The target is a DUF35 domain-containing protein from Actinomycetes.

Target sequence, possibly one domain of the protein: MTQIEDLQGYRDGLARGELCCQLCEACGERQWPPRPACVHCRSFDLRWVVLPDSAALFTWTVVARTRLAGFEEKVPYAVGVLEYPEHELRLVGRLDTDPDRLEVGERFSWTVEPSVDGSPQPVWRPVAAGGAA

Starting antibody Fv, numbered sequentially along its heavy (H:) and light (L:) chains: VH: EVQLVQSGAEVKKPGSSVKVSCKASGYTFTDYFIHWVRQAPGQGLEWIGEIYPKDDEANYNQKFKDRATLTVDKSTSTAYMELSSLRSEDTAVYYCARWYSASRYGGGKVIWGQGTLVTVSS VL: DIQMTQSPSSVSASVGDRVTITCKASQGILEVLAWYQQKPGKSPKLLIYAGDLLGSGVPSRFSDSGSGTDFTLTISSLQPEDFATYFCQQYKDKPRTFGGGTKVEIK

Backbone model:
Amino acid sequence: MTQIEDLQGYRDGLARGELCCQLCEACGERQWPPRPACVHCRSFDLRWVVLPDSAALFTWTVVARTRLAGFEEKVPYAVGVLEYPEHELRLVGRLDTDPDRLEVGERFSWTVEPSVDGSPQPVWRPVAAGGAA
Amino acid sequence: EVQLVQSGAEVKKPGSSVKVSCKASGYTFTDYFIHWVRQAPGQGLEWIGEIYPKDDEANYNQKFKDRATLTVDKSTSTAYMELSSLRSEDTAVYYCARWYSASRYGGGKVIWGQGTLVTVSS
Amino acid sequence: DIQMTQSPSSVSASVGDRVTITCKASQGILEVLAWYQQKPGKSPKLLIYAGDLLGSGVPSRFSDSGSGTDFTLTISSLQPEDFATYFCQQYKDKPRTFGGGTKVEIK
Repeated sequence: MTQIEDLQGYRDGLARGELCCQLCEACGERQWPPRPACVHCRSFDLRWVVLPDSAALFTWTVVARTRLAGFEEKVPYAVGVLEYPEHELRLVGRLDTDPDRLEVGERFSWTVEPSVDGSPQPVWRPVAAGGAA
Repeated sequence: EVQLVQSGAEVKKPGSSVKVSCKASGYTFTDYFIHWVRQAPGQGLEWIGEIYPKDDEANYNQKFKDRATLTVDKSTSTAYMELSSLRSEDTAVYYCARWYSASRYGGGKVIWGQGTLVTVSS
Repeated sequence: DIQMTQSPSSVSASVGDRVTITCKASQGILEVLAWYQQKPGKSPKLLIYAGDLLGSGVPSRFSDSGSGTDFTLTISSLQPEDFATYFCQQYKDKPRTFGGGTKVEIK
């Protein structure tokens, strides 16, 4: 098993507009990032499932300046840890919002959009107050 | 907190069908597999199959695939196992079960229903 | 299907004894094996999974050794509450399959 094969189901999901994690068919636990086997029970019976539309912001960091000009990125920007407490999952992702307005527990939703090079990537944006996720 | 509560014991004639229910509480029913296992009197355990309630996808032990049907009712958080064309050798206690990760309980754990005795006699 | 052969079918032992139970798979299952304890009239309890991890609340006198096809459950010092039937289970492949069981009886 290779790291490239571990990521293929994730990339295939992104190509369909879906942000996916692995679900273990033996112990029922979810995991991210992808692995060849379940990190909880070592089973190899893993399937890909689409993550819920929104997650809670657990923490973040702000990249205020970069010597590399953020590689065409507009600074300042935030990189967040998004969590699904019900699944004990955390993911790292770019937040498309004003970094001065972030709060722990704030809801973010993902959509899959083309990056600068055209490859699909998840984009995390605040969920509007009172909106359904 | 997490519970799986099964329907009561049944007595069936050969050739008939039985449908055992398993009501889940204390967790998000659609997010986790439910497994079905049986145990004939004085014997070992036999895996019947599993179902993922979110998408209704079931995997069956080939031994049962022509007679067993696993279904869910999401609105009542209830899983069902139906076994048709019953024979005397289908007499067993039938269990539903759900596995838990180590992080919640300090070690892996399997939550079982209390079991449903199905007796098939002529 | 992967067959699981368990031995012995029963064992008589005294409190404090070391008890070993073996489980053999018909083909390689790596470490993807669980052990269950079952008392009369009760549902099974997970003891060990992933070949060496203790289940929730399971005392350290229970251990497993082996990988591939040959596995051994050890109870290092038998206690009165350990009177039960023990099953191995492989979950490497579907269908999940169980050993035939080992009844541990106190002399």

All structures and binding effects described here are computed predictions; nothing has been measured.

## Candidate 1

What do H:D31V, L:L30Y and L:R96N do, given that the old residues contact target Arg30 and His87, Phe44, and Asp45, respectively?

Computed binding goes down sharply from the starting design, which remains the current lead. No reliable pose emerges, so contacts cannot explain the drop.

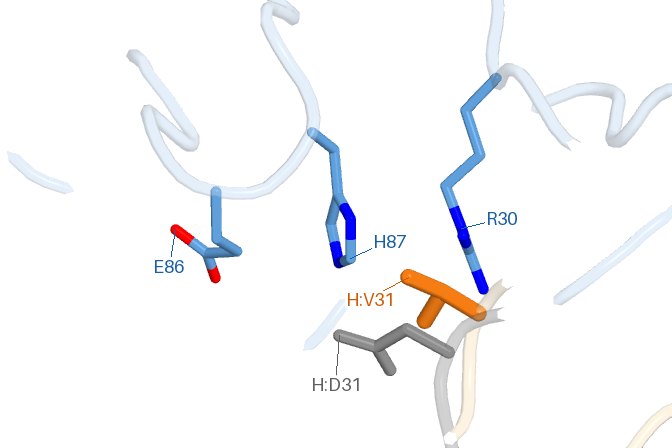
H:D31V overlaid on the earlier pose near target Arg30, Glu86 and His87, with the old side chain gray, the new orange and target residues blue. In every panel, a dashed line is a polar contact in that particular model; the description keeps to bonds found in a majority of the models.

## Candidate 2

H:Tyr52 touches target Leu23 and hydrogen-bonds to Arg30, while L:Leu30 rests on target Phe44. What follows from H:Y52F and L:L30I?

The prediction is about level, and neither is kept. H:Phe52 loses the hydrogen bond but meets target Leu23, Arg47 and Val49, and L:Ile30 still reaches Phe44. The ring may matter more than its hydroxyl.

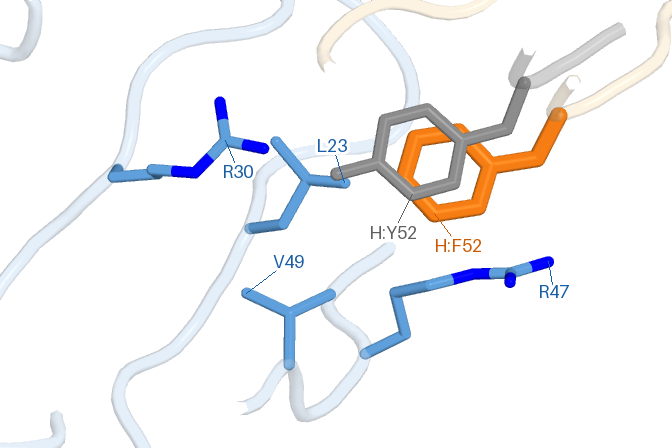
H:Y52F beside target Leu23, Arg30, Arg47 and Val49.

## Candidate 3

How do H:S103K, L:A50Y and L:D52Q fare? The serine hydrogen-bonds to target Glu88, the alanine contacts Cys41 and Arg42, and the aspartate salt-bridges Arg42.

They come out behind in the prediction. L:Tyr50 lies against target His40, Cys41 and Arg42, but H:Lys103 only grazes Glu88 and L:Gln52 disengages. Losing the charge pair with Arg42 may contribute.

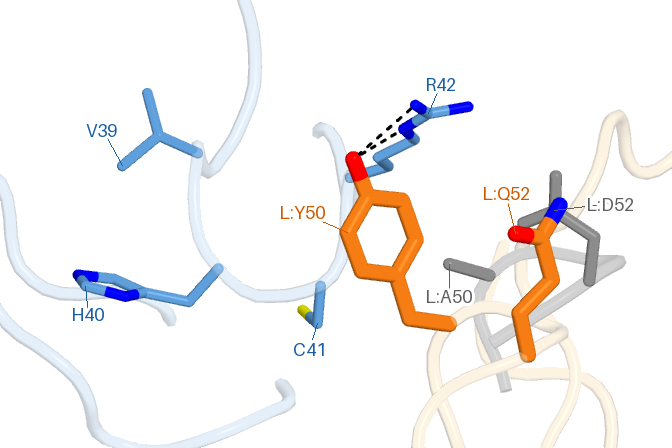
L:A50Y and L:D52Q near target His40, Cys41 and Arg42.

## Candidate 4

What about H:E57Y, H:Y100W and H:G108A? The glutamate salt-bridges target Arg47, the tyrosine brushes Cys27 and Glu29, and the glycine has no stable contact.

Computed binding goes up, and all three enter the current lead. H:Tyr57 lies against target Arg47, H:Trp100 forms a backbone-to-backbone hydrogen bond with Cys27, and H:Ala108 stays unengaged. Aromatic rings suit arginine's flat charged group, which may help, though no mutation is isolated.

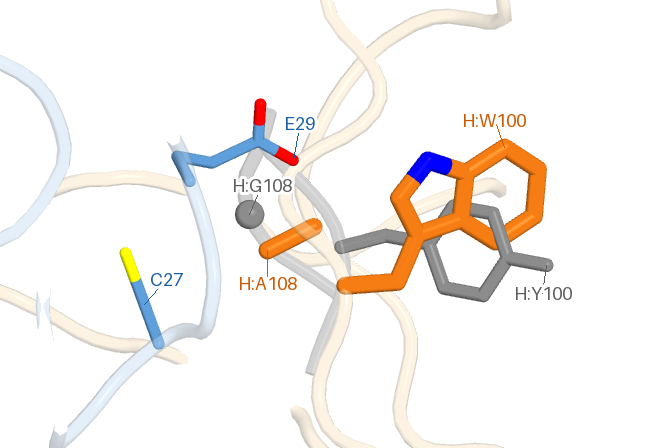
H:Y100W and H:G108A with target Cys27 and Glu29.

## Candidate 5

H:Tyr52 contacts target Leu23, Val49 and Arg30, H:Arg104 skims Pro85 through Glu88, and L:Glu31 salt-bridges Arg42. What happens with H:Y52D, H:R104P and L:E31Y?

This candidate scores far below the current lead and has no dependable pose. Putting a charge beside hydrophobic Leu23 and Val49 could be costly, as could constraining the loop with proline.

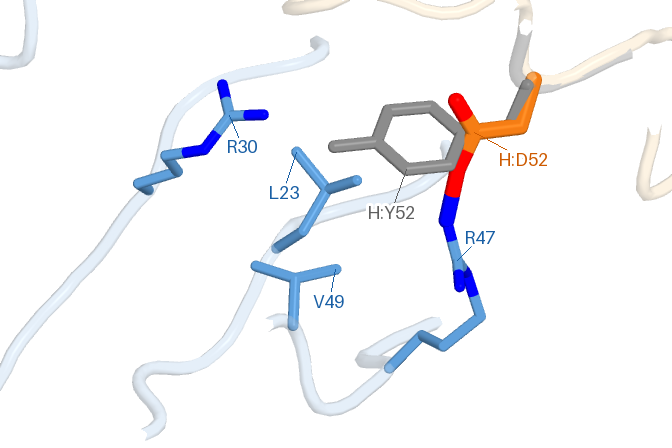
H:Y52D with target Leu23, Arg30, Arg47 and Val49.

## Candidate 6

What comes of H:Y32R, H:E50R and H:S101P? The tyrosine grazes target Gly28, Glu86 and His87, the glutamate sits near like-charged Glu25, and the serine's backbone hydrogen-bonds to Glu29.

Computed binding goes down steeply. H:Arg50 gains salt bridges to target Glu25 and Asp45, but H:Arg32 makes only glancing contact. H:Pro101 still touches target Glu29 yet has no backbone NH to donate, which may contribute to the loss.

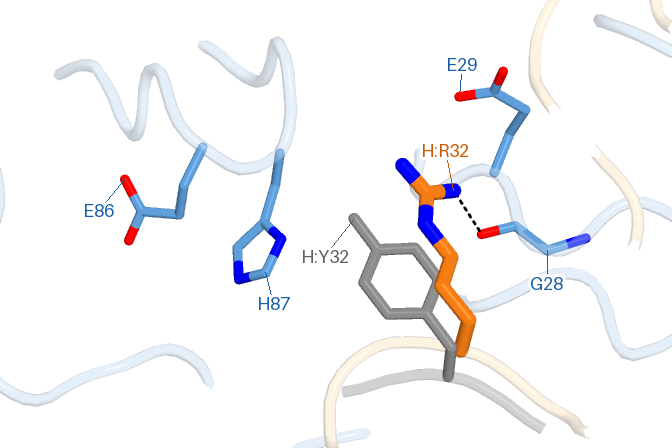
H:Y32R near target Gly28, Glu29, Glu86 and His87.

## Candidate 7

H:Lys54 has no settled partner, H:Tyr57 leans on target Arg47, and L:Ala50 contacts Cys41 and Arg42. Where do H:K54L, H:Y57K and L:A50E leave the design?

It comes out far behind in the prediction, and the pose shifts. H:Leu54 stays unengaged. H:Lys57 salt-bridges target Glu25 but sits near Arg47, while L:Glu50 reaches His40 but approaches Glu29. Repulsion between like charges plausibly outweighs the gains.

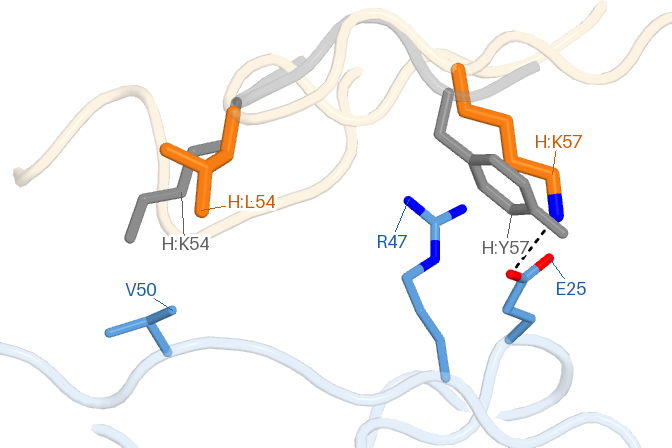
H:Y57K and H:K54L with target Glu25, Arg47 and Val50.

## Candidate 8

What is the effect of H:F33Y, H:W100F and L:E31N? The phenylalanine touches target Leu23, Glu25 and Arg47, the tryptophan's backbone bonds to Cys27, and the glutamate pairs with Arg42.

Computed binding hardly moves, so the current lead stands. H:Tyr33 adds hydrogen bonds to target Glu25 and Arg47, while the Cys27 bond and Arg42 salt bridge disappear. Gains and losses may cancel.

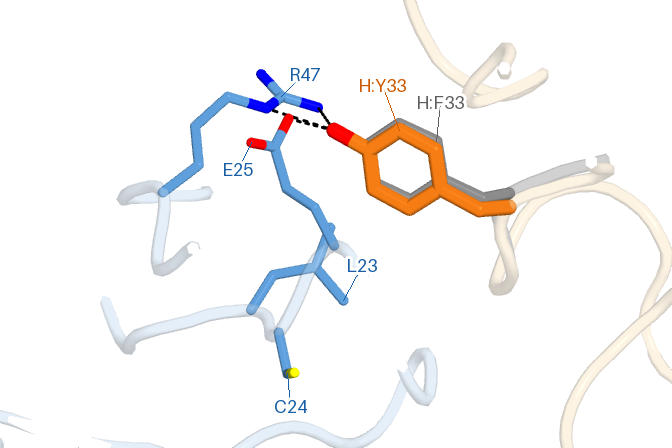
H:F33Y beside target Leu23, Glu25 and Arg47.

## Candidate 9

What if H:Y57K and H:R104K replace the ring on target Arg47 and the arginine skimming Pro85 through Glu88?

The pair scores below the current lead. H:Lys57 scarcely reaches target Arg47, and H:Lys104 has no lasting contact. Trading a ring for a positive charge beside arginine is a likely cause.

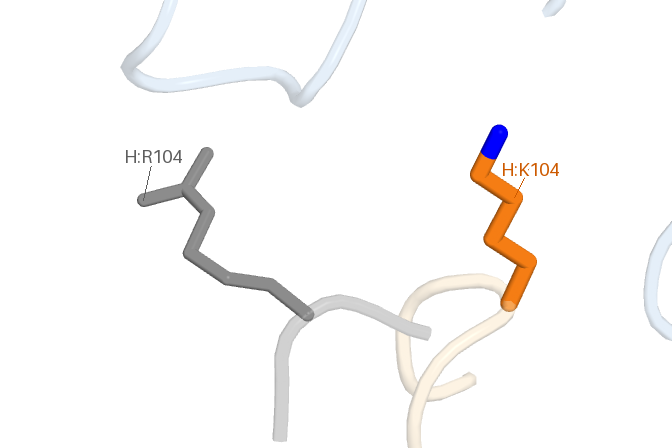
H:R104K, with the old binder overlaid on the new pose and no target residue close enough to draw.

## Candidate 10

H:Asp55 salt-bridges target Arg47, L:Val32 brushes Arg42 and Ser43, and L:Arg96 salt-bridges Asp45. How does the design take H:D55W, L:V32Q and L:R96Y?

It comes out far behind in the prediction, without a trustworthy pose. Replacing a small acidic partner of target Arg47 with bulky tryptophan is one possible reason.

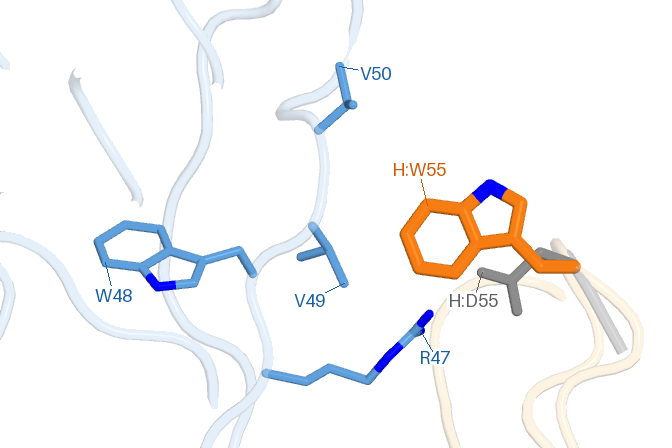
H:D55W overlaid on the earlier pose near target Arg47, Trp48, Val49 and Val50.

## Candidate 11

And H:D55I, L:A50V and L:Y91K? The aspartate pairs with target Arg47, the alanine contacts Cys41 and Arg42, and the tyrosine touches Ala26, Cys41 and Ser43, hydrogen-bonding to Cys41's backbone.

Computed binding goes down heavily, and the pose is too uncertain to read. Removing H:Asp55 again accompanies a large loss, hinting that its charge matters.

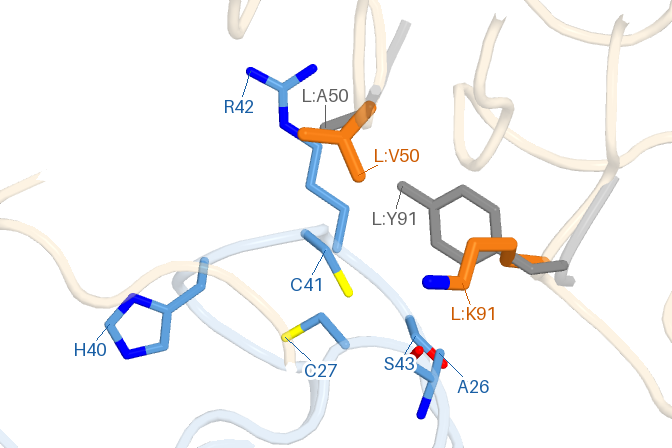
L:Y91K and L:A50V overlaid on the earlier pose near target Ala26, Cys41, Arg42 and Ser43.

## Candidate 12

What happens when L:Y91K, replacing that same tyrosine, comes with H:D31E and H:W99Y? H:Asp31 touches target His87 and makes a backbone hydrogen bond to Arg30, while H:Trp99 covers Ala26 and Cys27.

The trio comes out ahead in the prediction and is carried forward. H:Glu31 keeps those contacts, adds a salt bridge to target Arg30 and reaches Pro52. H:Tyr99 retains Cys27, and L:Lys91 hydrogen-bonds to Ala26's backbone. Glutamate's extra reach may explain the gain, though it is not tested alone.

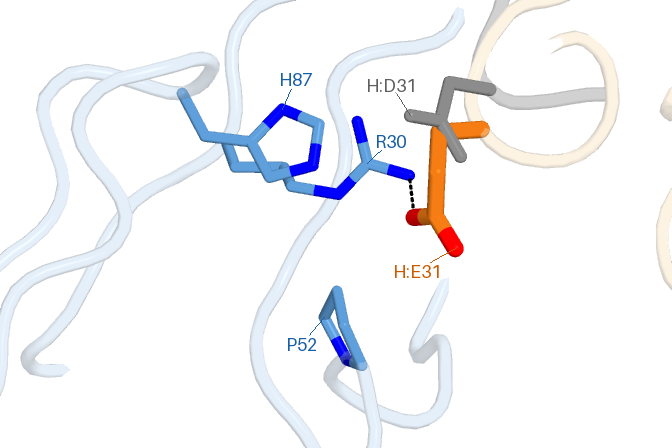
H:D31E with target Arg30, Pro52 and His87.

## Candidate 13

H:Phe33 now rests on target Leu23 and Glu25, and framework residue L:Tyr49 on Cys27 and Cys41. What do H:F33Y and L:Y49W bring?

This candidate scores above the current lead and replaces it. H:Tyr33 keeps its packing and hydrogen-bonds to target Glu25 and Arg47, while L:Trp49 retains only Cys27. The hydroxyl may help, but the same bonds bring no net gain in candidate 8, so the accompanying residues probably matter.

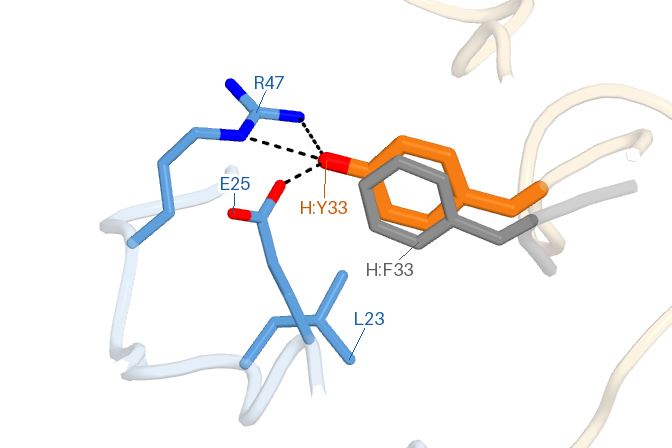
H:F33Y with target Leu23, Glu25 and Arg47.

## Candidate 14

How do H:Y33W, H:E50M and H:S101E play out? The tyrosine bonds to target Glu25 and Arg47, the glutamate lies near Glu25, and the serine touches Glu29.

Computed binding goes far down, leaving no credible pose. Tryptophan might crowd its site, and H:Glu101 could repel target Glu29.

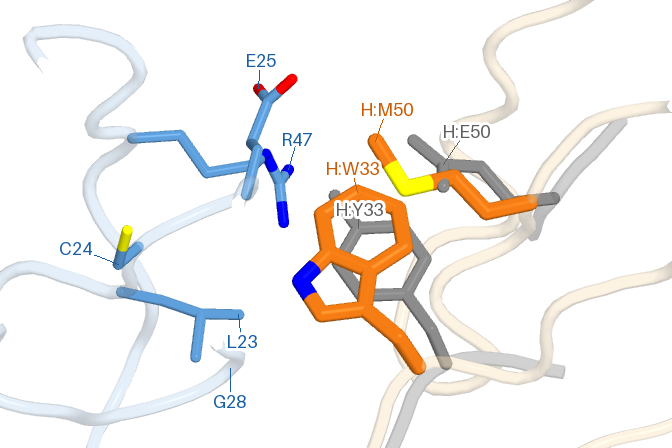
H:Y33W and H:E50M near target Leu23, Glu25 and Arg47.

## Candidate 15

L:Lys94 salt-bridges target Glu25 and Asp45, and L:Arg96 pairs with Asp45 and bonds to Glu25's backbone. What changes with L:K94N and L:R96K?

The prediction is essentially unchanged, and neither is adopted. Of those contacts, only the bond to Glu25's backbone survives, suggesting that these salt bridges contribute little overall.

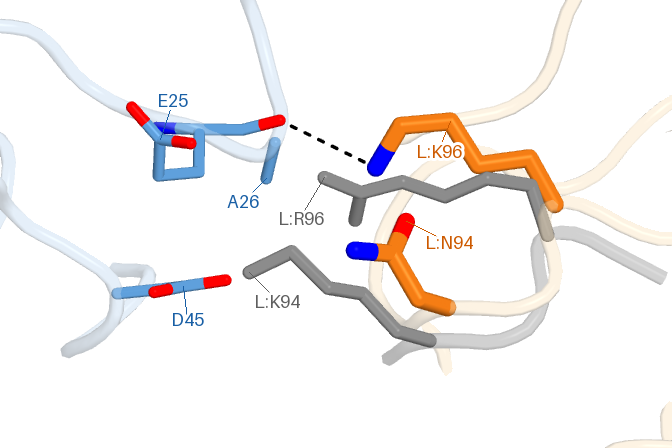
L:R96K and L:K94N near target Glu25, Ala26 and Asp45.

## Candidate 16

What do H:S103N and L:K91F do, where the serine hydrogen-bonds to target Glu88 and the lysine now just grazes Ala26?

They score about level with the current lead and are not kept. H:Asn103 loses the hydrogen bond while L:Phe91 settles against target Ala26, perhaps an even trade.

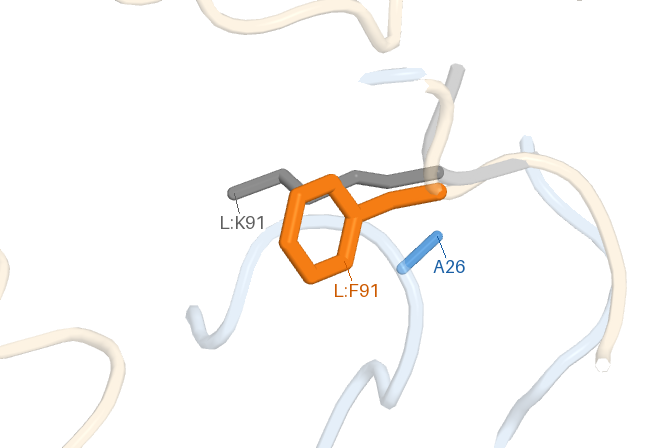
L:K91F beside target Ala26.

## Which design leads overall?

Candidate 13 does, coming out far ahead of the start in the prediction, with a confidently modelled interface. It carries H:D31E, H:F33Y, H:E57Y, H:W99Y, H:Y100W, H:G108A, L:Y49W and L:Y91K.

Its sequence: VH: EVQLVQSGAEVKKPGSSVKVSCKASGYTFTEYYIHWVRQAPGQGLEWIGEIYPKDDYANYNQKFKDRATLTVDKSTSTAYMELSSLRSEDTAVYYCARYWSASRYGGAKVIWGQGTLVTVSS VL: DIQMTQSPSSVSASVGDRVTITCKASQGILEVLAWYQQKPGKSPKLLIWAGDLLGSGVPSRFSDSGSGTDFTLTISSLQPEDFATYFCQQKKDKPRTFGGGTKVEIK

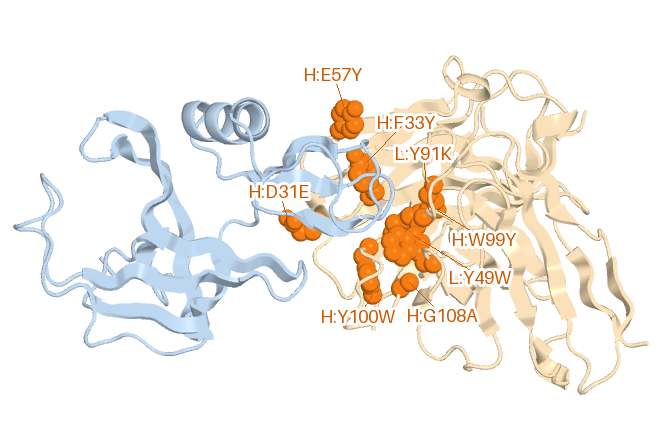
The whole final complex, with the target pale blue, the binder pale orange and side chains that differ from the start as orange spheres.

## What does this target want from a binder?

Because mutations come in groups, individual preferences are inferences. The predictions favor acids and aromatic rings around target Arg30 and Arg47. H:Glu31 and H:Asp55 supply the salt bridges, H:Tyr57 lies on Arg47, and H:Tyr33 hydrogen-bonds to both Arg47 and Glu25. Either tyrosine or phenylalanine at H:52 covers target Leu23 and Val49. A small serine at H:101 suits target Glu29, and an aromatic at L:49 covers Cys27. Positions H:103, L:91 and L:94 appear more tolerant.

The predictions disfavor combinations that remove H:Asp55, put a charge in place of the ring at H:52 or H:57, place proline at H:101, or bring an acid near target Glu29. They also caution against relying on extra salt bridges to target Glu25 and Asp45, which can appear even as computed binding falls.